# Side-chain substitutions in a nanobody against a DUF3244 protein

The target, a DUF3244 domain-containing protein from Bacteroidales: MFLSFLACGELVAANEISREVKIKIVILGGDRPRPRSEQSWDIVAAELNGNLLFINFYETVGKVTITVKNSYGQIVCSHPCDTTFEPVVIMNVPVDKDNYTINIIGDQIEAYGEYYL

The starting binder, a nanobody of 126 residues: QVQLQESGGGLVMTGGSLRLSCAVSGRTERIALYAWFRQAPGKEREFVSGMIASVGMTYSADSVKDRFTISRDKTKNTVYLQMNSLKPEDTAVYYCAAGRYFSFSIYRKAEAYDYWGQGTQVTVSS

Predicted complex (target, then binder):
């Protein structure tokens, strides 16, 4: 079965990669049997390149919902996924100048990130 | 584990075309990125073309972007490299590779890839 992981939009034509912006994802919690000394980037990391937000799950953390909100609190993209089968989630996000938050919420993980354009 | 096996290499004349295949087997649900690399004698392995598995977005080295096309047949679990307008400088061993993560900063580097094939020789003669 062919599955597309581009959330909230259609795949745009392949273009030259513009400069990426790395986004720090902070682990806030979750029901996980892992040592507390674990760094957040050992589990999940995000990069933004233009309108494409990439979220890498370096470990399976169960089912999560990934929600991106603008500075007004409006959800601009929300994607439920099973990290067992989606090691990379690609989300089509606005390019408007604003502050954005990323929330990754599931039973095994609660994580948060911010970026601004 | 993931296993990769290249095929389709050989001798071809300058200006000719060749299609490489990479048969992918094993547990592939967590593969994020497929790529082709090449290595000419005395040179380091270099990135040729890559593809994000989930959405089919592709990226190619500038030297080949108008001539080579990476593609994938998900039903056959096979990755291809279509090589057109071949030049003698394209002579190399071509490797198929797969990685479990994608990063804009490292996807062109060999260390971004967890699984490798054994390679297939491509020789472009004058």
């Amino acid at each position: 079965m062919f599955l597309s992981f581009l959330a909230c939009g259609e795949l745009v034509a392949a273009n030259e990669i513009s400069r990426e912006v790395k986004i720090k994802i902070v682990i806030l919690g979750g029901d996980r049997p892992r040592p507390r000394s674990e760094q957040s980037w050992d589990i999940v990391a995000a990069e933004l390149n233009g309108n494409l937000l990439f979220i890498n799950f370096y470990e399976t953390v169960g089912k999560v919902t990934i929600t991106v909100k603008n500075s007004y609190g409006q959800i601009v993209c929300s994607h439920p996924c099973d990290t067992t089968f989606e090691p990379v989630v690609i989300m089509n996000v606005p390019v408007d100048k604003d502050n954005y938050t990323i929330n990754i919420i599931g039973d095994q993980i609660e994580a948060y990130g911010e970026y601004y354009l | 584990q993931v296993q990769l096996q290249e095929s389709g290499g050989g001798l071809v004349m300058t200006g000719g075309s060749l299609r490489l295949s990479c048969a992918v087997s094993g547990r592939t649900e967590r593969i994020a990125l497929y790529a082709w690399f090449r290595q000419a004698p005395g040179k380091e392995r270099e990135f040729v073309s890559g593809m994000i598995a989930s959405v089919g977005m592709t990226y190619s080295a500038d030297s080949v972007k108008d001539r080579f096309t990476i593609s994938r047949d998900k039903t056959k679990n096979t990755v291809y490299l279509q090589m057109n307008s071949l030049k003698p400088e394209d002579t190399a061993v071509y490797y198929c590779a797969a990685g479990r993560y994608f990063s804009f900063s490292i996807y062109r580097k060999a260390e971004a890839y967890d699984y490798w094939g054994q390679g297939t020789q491509v020789t472009v003669s004058s």

The site spans target strands and neighbouring loops. It offers hydrophobic side chains, including L52, F54, V88 and I90, alongside polar and charged ones such as E20, K22, E47 and N56. The nanobody meets it with the loops CDR1, CDR2 and CDR3.

All structures here are predicted, and each verdict on binding is computed from them rather than measured. Each step is compared with the baseline, the best design so far. Residues are numbered sequentially, not by an antibody scheme.

## Step 1: A32V and Y59W

Binder A32 in CDR1 rests on target V88, and Y59 in CDR2 grazes target N15. If we introduce A32V and Y59W, should we expect the binder to improve?

No, expect a decline, so the starting design remains the baseline. The variant has no reliably modelled position on the target. Both side chains grow, but nothing shows whether either causes the loss.

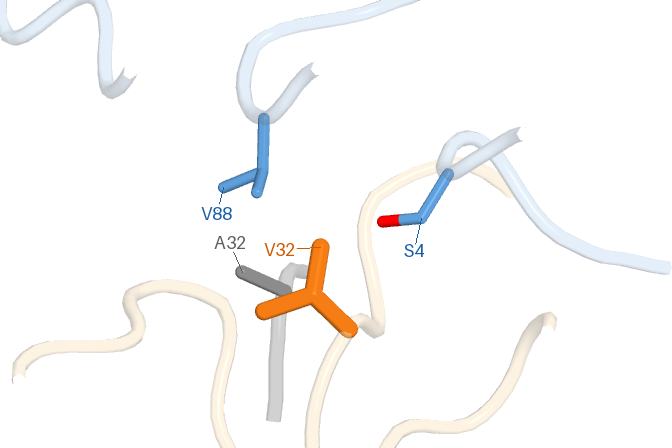
A32V near target S4 and V88, with the old side chain gray, the new one orange and target residues blue. The close-ups each come from a single predicted structure, whose polar contacts are dashed; the description keeps to bonds found in a majority of the models.

## Step 2: Y59V and F104T

Binder Y59 brushes target N15. F104 in CDR3 lies against target E20, E47, N49 and F54, and its backbone hydrogen-bonds to E47. Is the Y59V, F104T variant likely to gain or lose affinity?

It is likely to lose affinity and is set aside. Its contacts are uncertain. Small, polar threonine probably cannot cover the surface a phenyl ring does, although Y59V may contribute.

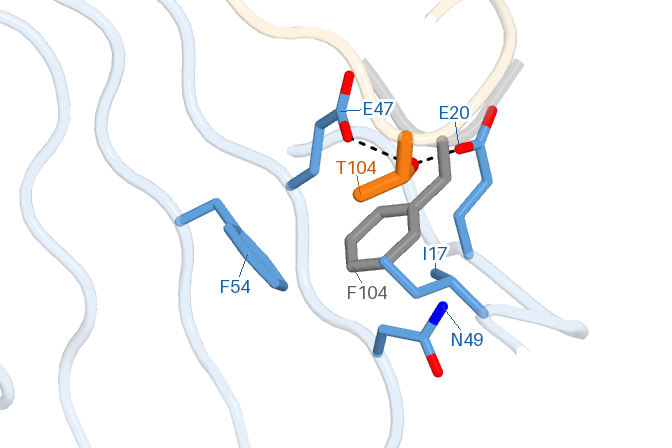
F104T with target I17, E20, E47, N49 and F54.

## Step 3: I52L and V55P

In CDR2, I52 touches target F54 and I90, while V55 sits among target F5, L6, L11 and I90. Do I52L and V55P improve binding, or are they a liability?

They are a predicted liability, and the baseline stands. L52 retains only target F54, and P55 meets target S4 and I90. Binder E29 also leaves target F85, and binder M57 leaves target L52. Altered branching and proline's constrained backbone may disturb the fit to this hydrophobic patch.

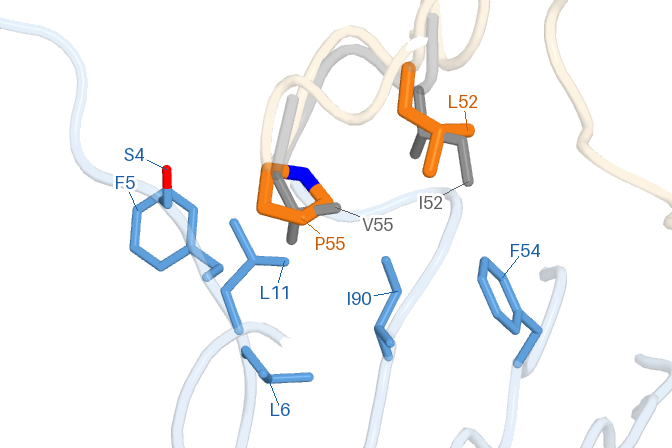
V55P and I52L with target S4, F5, L6, L11, F54 and I90.

## Step 4: Y59W and Y107W

Binder Y59 skims target N15, and Y107 in CDR3 has no consistent partner. Should we expect improvement from Y59W and Y107W?

No, expect no meaningful change, so neither is kept. Both tryptophans reach target I17, which suggests that adding aromatic contact there is not enough to help.

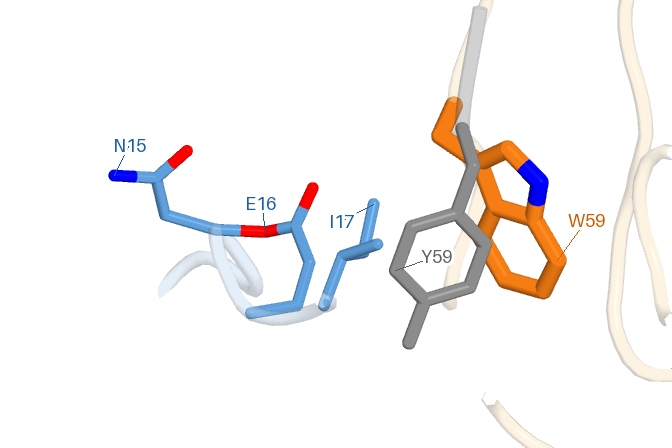
Y59W with target N15, E16 and I17.

## Step 5: R108Y, A110D and A112P

CDR3 residues R108, A110 and A112 make no lasting contact with the target. Is affinity likely to rise or fall with R108Y, A110D and A112P?

It is likely to rise, and this variant becomes the baseline. The new residues also stay off the target, but binder R30 gains contact with target T84, and binder Y101 with target N56. Proline may stiffen the loop, or the lower positive charge may matter; no substitution can be credited individually.

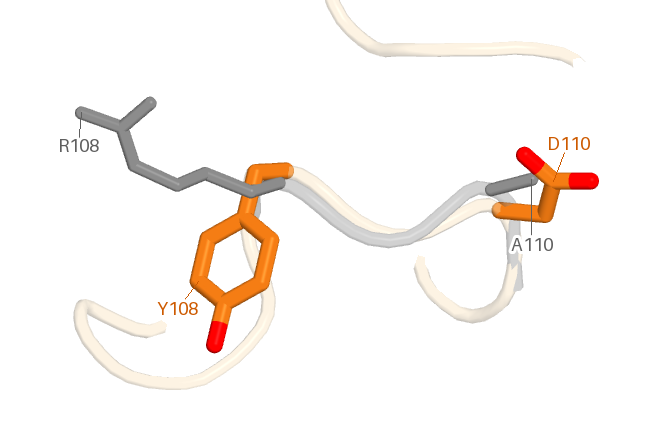
R108Y and A110D, with no target residue close enough to draw.

## Step 6: A32V and D114V

Binder A32 touches target V88, while D114 in CDR3 has no stable target contact. Does pairing A32V with D114V help binding or hinder it?

It is predicted to help, and both substitutions carry forward. V32 covers target P87 as well as V88, and binder M57 picks up target F54. V114 still has no partner. Valine's extra methyl groups plausibly suit this nonpolar spot, but A32V also appears in the predicted decline of step 1, so the accompanying changes seem to matter.

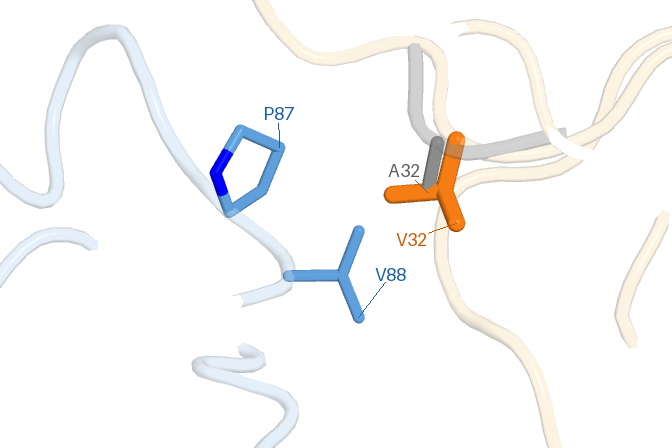
A32V with target P87 and V88.

## Step 7: I52E, S103K and Y107V

Binder I52 leans on target F54, S103 hydrogen-bonds to target K22 and E47, and Y107 now touches target I17. If we introduce I52E, S103K and Y107V, should the binder improve?

No, expect a steep decline; the baseline is unchanged. No dependable arrangement of the complex emerges. Possible causes include a carboxylate on hydrophobic surface, a lysine repelled by target K22, and a valine too short to reach target I17.

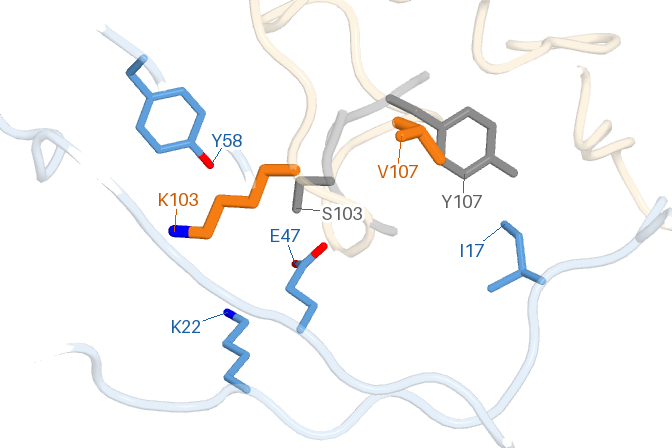
S103K and Y107V with target I17, K22, E47 and Y58.

## Step 8: R30K, Y101Q and S103Y

R30 in CDR1 hydrogen-bonds to the backbone of target F57 and T83 and lies along T60, T84 and P87. Binder Y101 contacts target N56 and Y58, and S103 bonds to target K22 and E47. Are R30K, Y101Q and S103Y likely to strengthen or weaken affinity?

They are likely to weaken it greatly and are dropped. The new contacts cannot be read reliably. Lysine may fail to bridge backbone groups as arginine's branched tip does, glutamine gives up an aromatic face, and tyrosine may crowd serine's place.

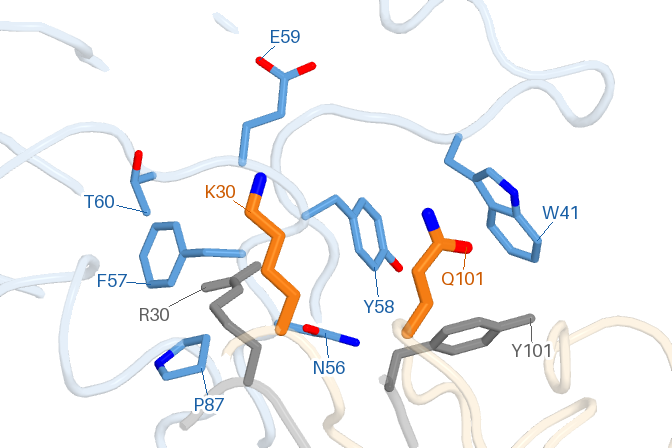
R30K and Y101Q with target residues including N56, F57, Y58, T60 and P87.

## Step 9: M57I and F104L

Binder M57 meets target L11, L52 and F54. Binder F104 spans target I17, E20, E47, N49 and F54. Do M57I and F104L improve binding, or are they a liability?

They are predicted to be a serious liability and are not retained. The binder's placement becomes uncertain. Both replacements are hydrophobic, so shape probably matters: methionine's flexible reach, phenylalanine's flat ring, or both.

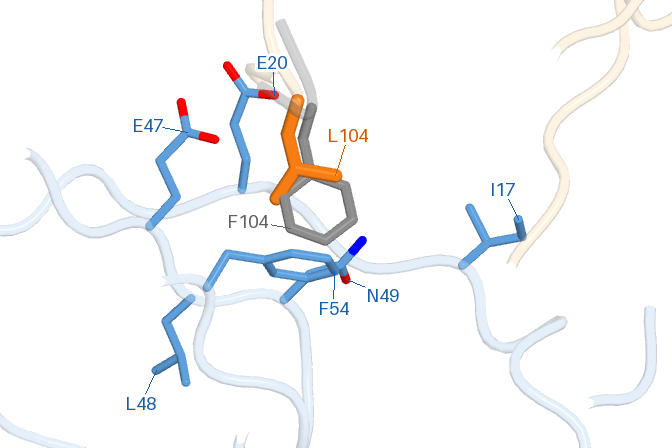
F104L with target I17, E20, E47, L48, N49 and F54.

## Step 10: S54A and Y101H

S54 in CDR2 lightly brushes target F5, V88 and I90, and binder Y101 rests on target N56 and Y58. Should we expect a better binder with S54A and Y101H?

No, expect a large decline, leaving the baseline in place. A54 only grazes target F5, H101 keeps target Y58 but loses N56, and binder E29 parts from target F85. Histidine's smaller ring may fit less fully, though losing serine's hydroxyl could also matter.

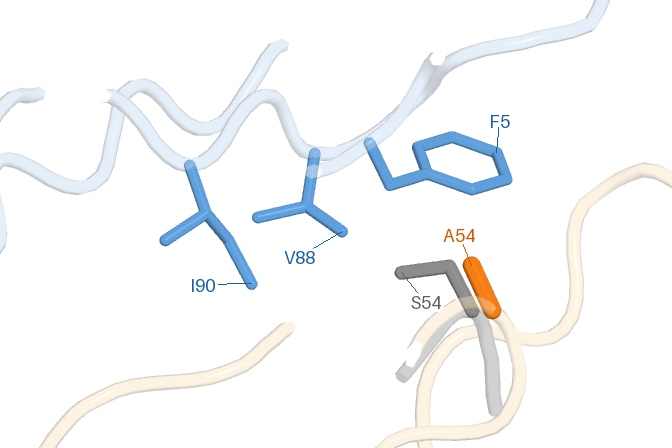
S54A with target F5, V88 and I90.

## Step 11: S54A and F104L

Binder S54 sits at the fringe of target F5, V88 and I90, while F104 presses on the target surface around E47 and F54. Is the S54A, F104L variant likely to gain or lose affinity?

It is likely to lose a great deal and is discarded. No trustworthy model of the complex results. Every variant replacing F104 has fared worse, which points to a need for its ring, but S54A also features in step 10.

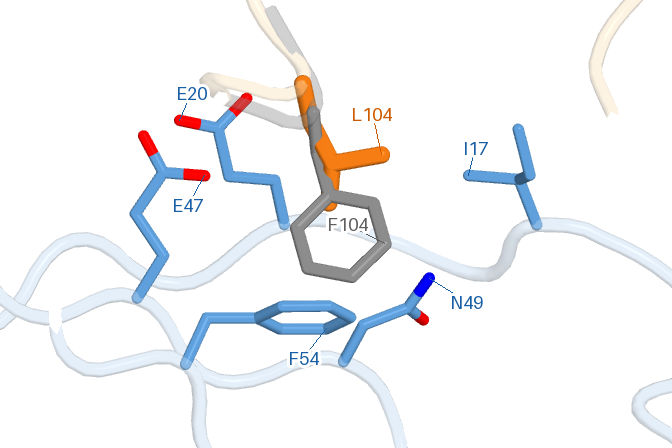
F104L with target I17, E20, E47, N49 and F54.

## Step 12: R100K and I106L

Neither R100 nor I106 in CDR3 consistently touches the target. Are R100K and I106L a benefit to binding or a liability?

They are a predicted benefit, and both join the baseline. Neither new side chain engages the target, and binder S103 loses its hydrogen bond to target K22. The contacts do not explain the gain.

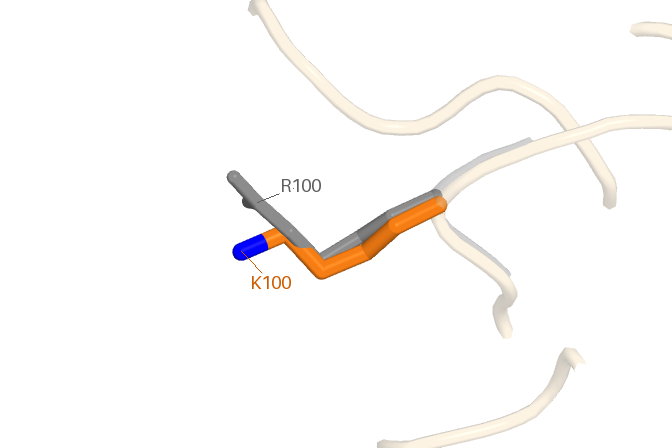
R100K, with no target residue near enough to show.

## Step 13: Y59L and F102L

Binder Y59 now lies against target I17. Binder F102 touches target F54 and hydrogen-bonds through its own backbone to target N56. If we make Y59L and F102L, should we expect improvement?

No, expect a sharp decline, so neither is adopted. The leucines preserve those contacts, yet binder R30, I52 and M57 lose target T84, F54 and L52, respectively. One or both aromatic rings may help seat the rest of the interface.

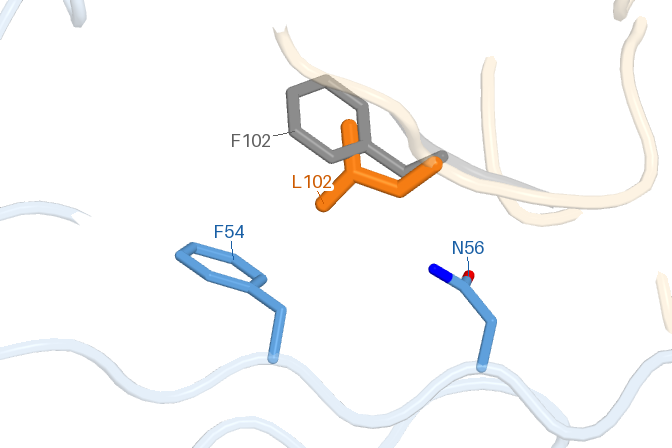
F102L with target F54 and N56.

## Step 14: V32I and S105K

Binder V32 nestles against target P87 and V88. Binder S105 hydrogen-bonds to target K22 and, through its backbone, to target E20. Is affinity likely to rise or fall with V32I and S105K?

It is likely to fall steeply, and the baseline holds. The variant cannot be placed with confidence. Lysine may be repelled by target K22, and isoleucine may overfill the space valine occupies.

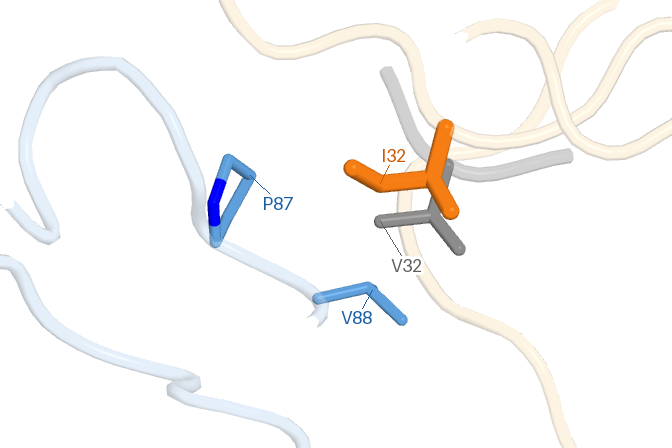
V32I with target P87 and V88.

## Step 15: Y59R, F102M and S105W

Binder Y59 contacts target I17, F102 engages target F54 and N56, and S105 bonds to target E20 and K22. Do Y59R, F102M and S105W improve binding or harm it?

They are predicted to harm it severely and are left out. With no reliable complex to inspect, plausible causes are the lost rings at 59 and 102 and tryptophan's bulk in a small polar position.

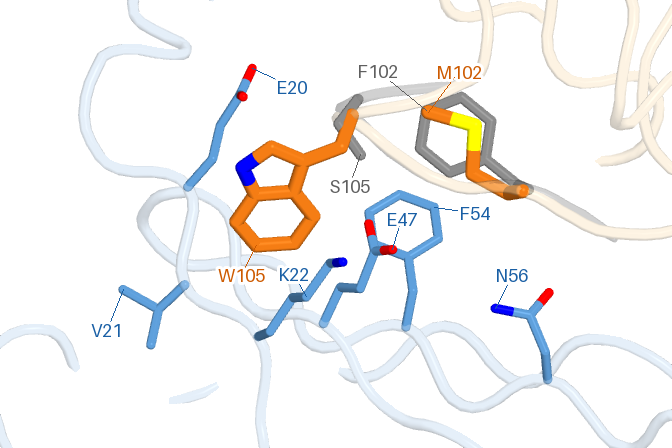
S105W and F102M with target E20, V21, K22, E47, F54 and N56.

## Which design comes out best?

The step 12 design does, carrying A32V, R100K, I106L, R108Y, A110D, A112P and D114V. It is predicted to bind far better than the start, with moderate confidence in the modelled interface.

Its sequence: QVQLQESGGGLVMTGGSLRLSCAVSGRTERIVLYAWFRQAPGKEREFVSGMIASVGMTYSADSVKDRFTISRDKTKNTVYLQMNSLKPEDTAVYYCAAGKYFSFSLYYKDEPYVYWGQGTQVTVSS

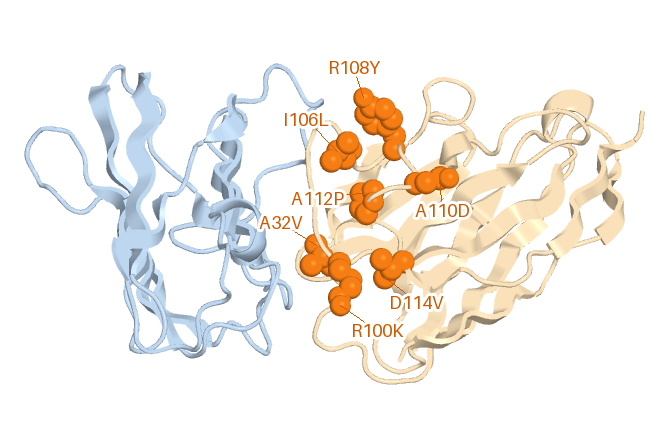
The final complex, with the target pale blue, the binder pale orange and side chains that differ from the start as orange spheres.

## What does this target want from a binder?

The predictions favor an aromatic CDR3, with Y101 on target N56 and Y58, and F102 and F104 against target F54. Beside these rings, small polar S103 and S105 bond to target E47 and K22, respectively. In CDR1, they favor arginine at 30 to bridge the target backbone and a compact nonpolar residue at 32. In CDR2, hydrophobic I52, V55 and M57 cover the patch around target F5, L11, F54 and I90.

Because substitutions are always combined, these preferences are inferences. The predicted gains come from keeping this core while mostly varying CDR3 positions outside the interface. The predictions disfavor trading the CDR3 aromatics for smaller side chains, putting charge or proline on the hydrophobic patch, and placing bulky or positive residues at binder positions 103 and 105.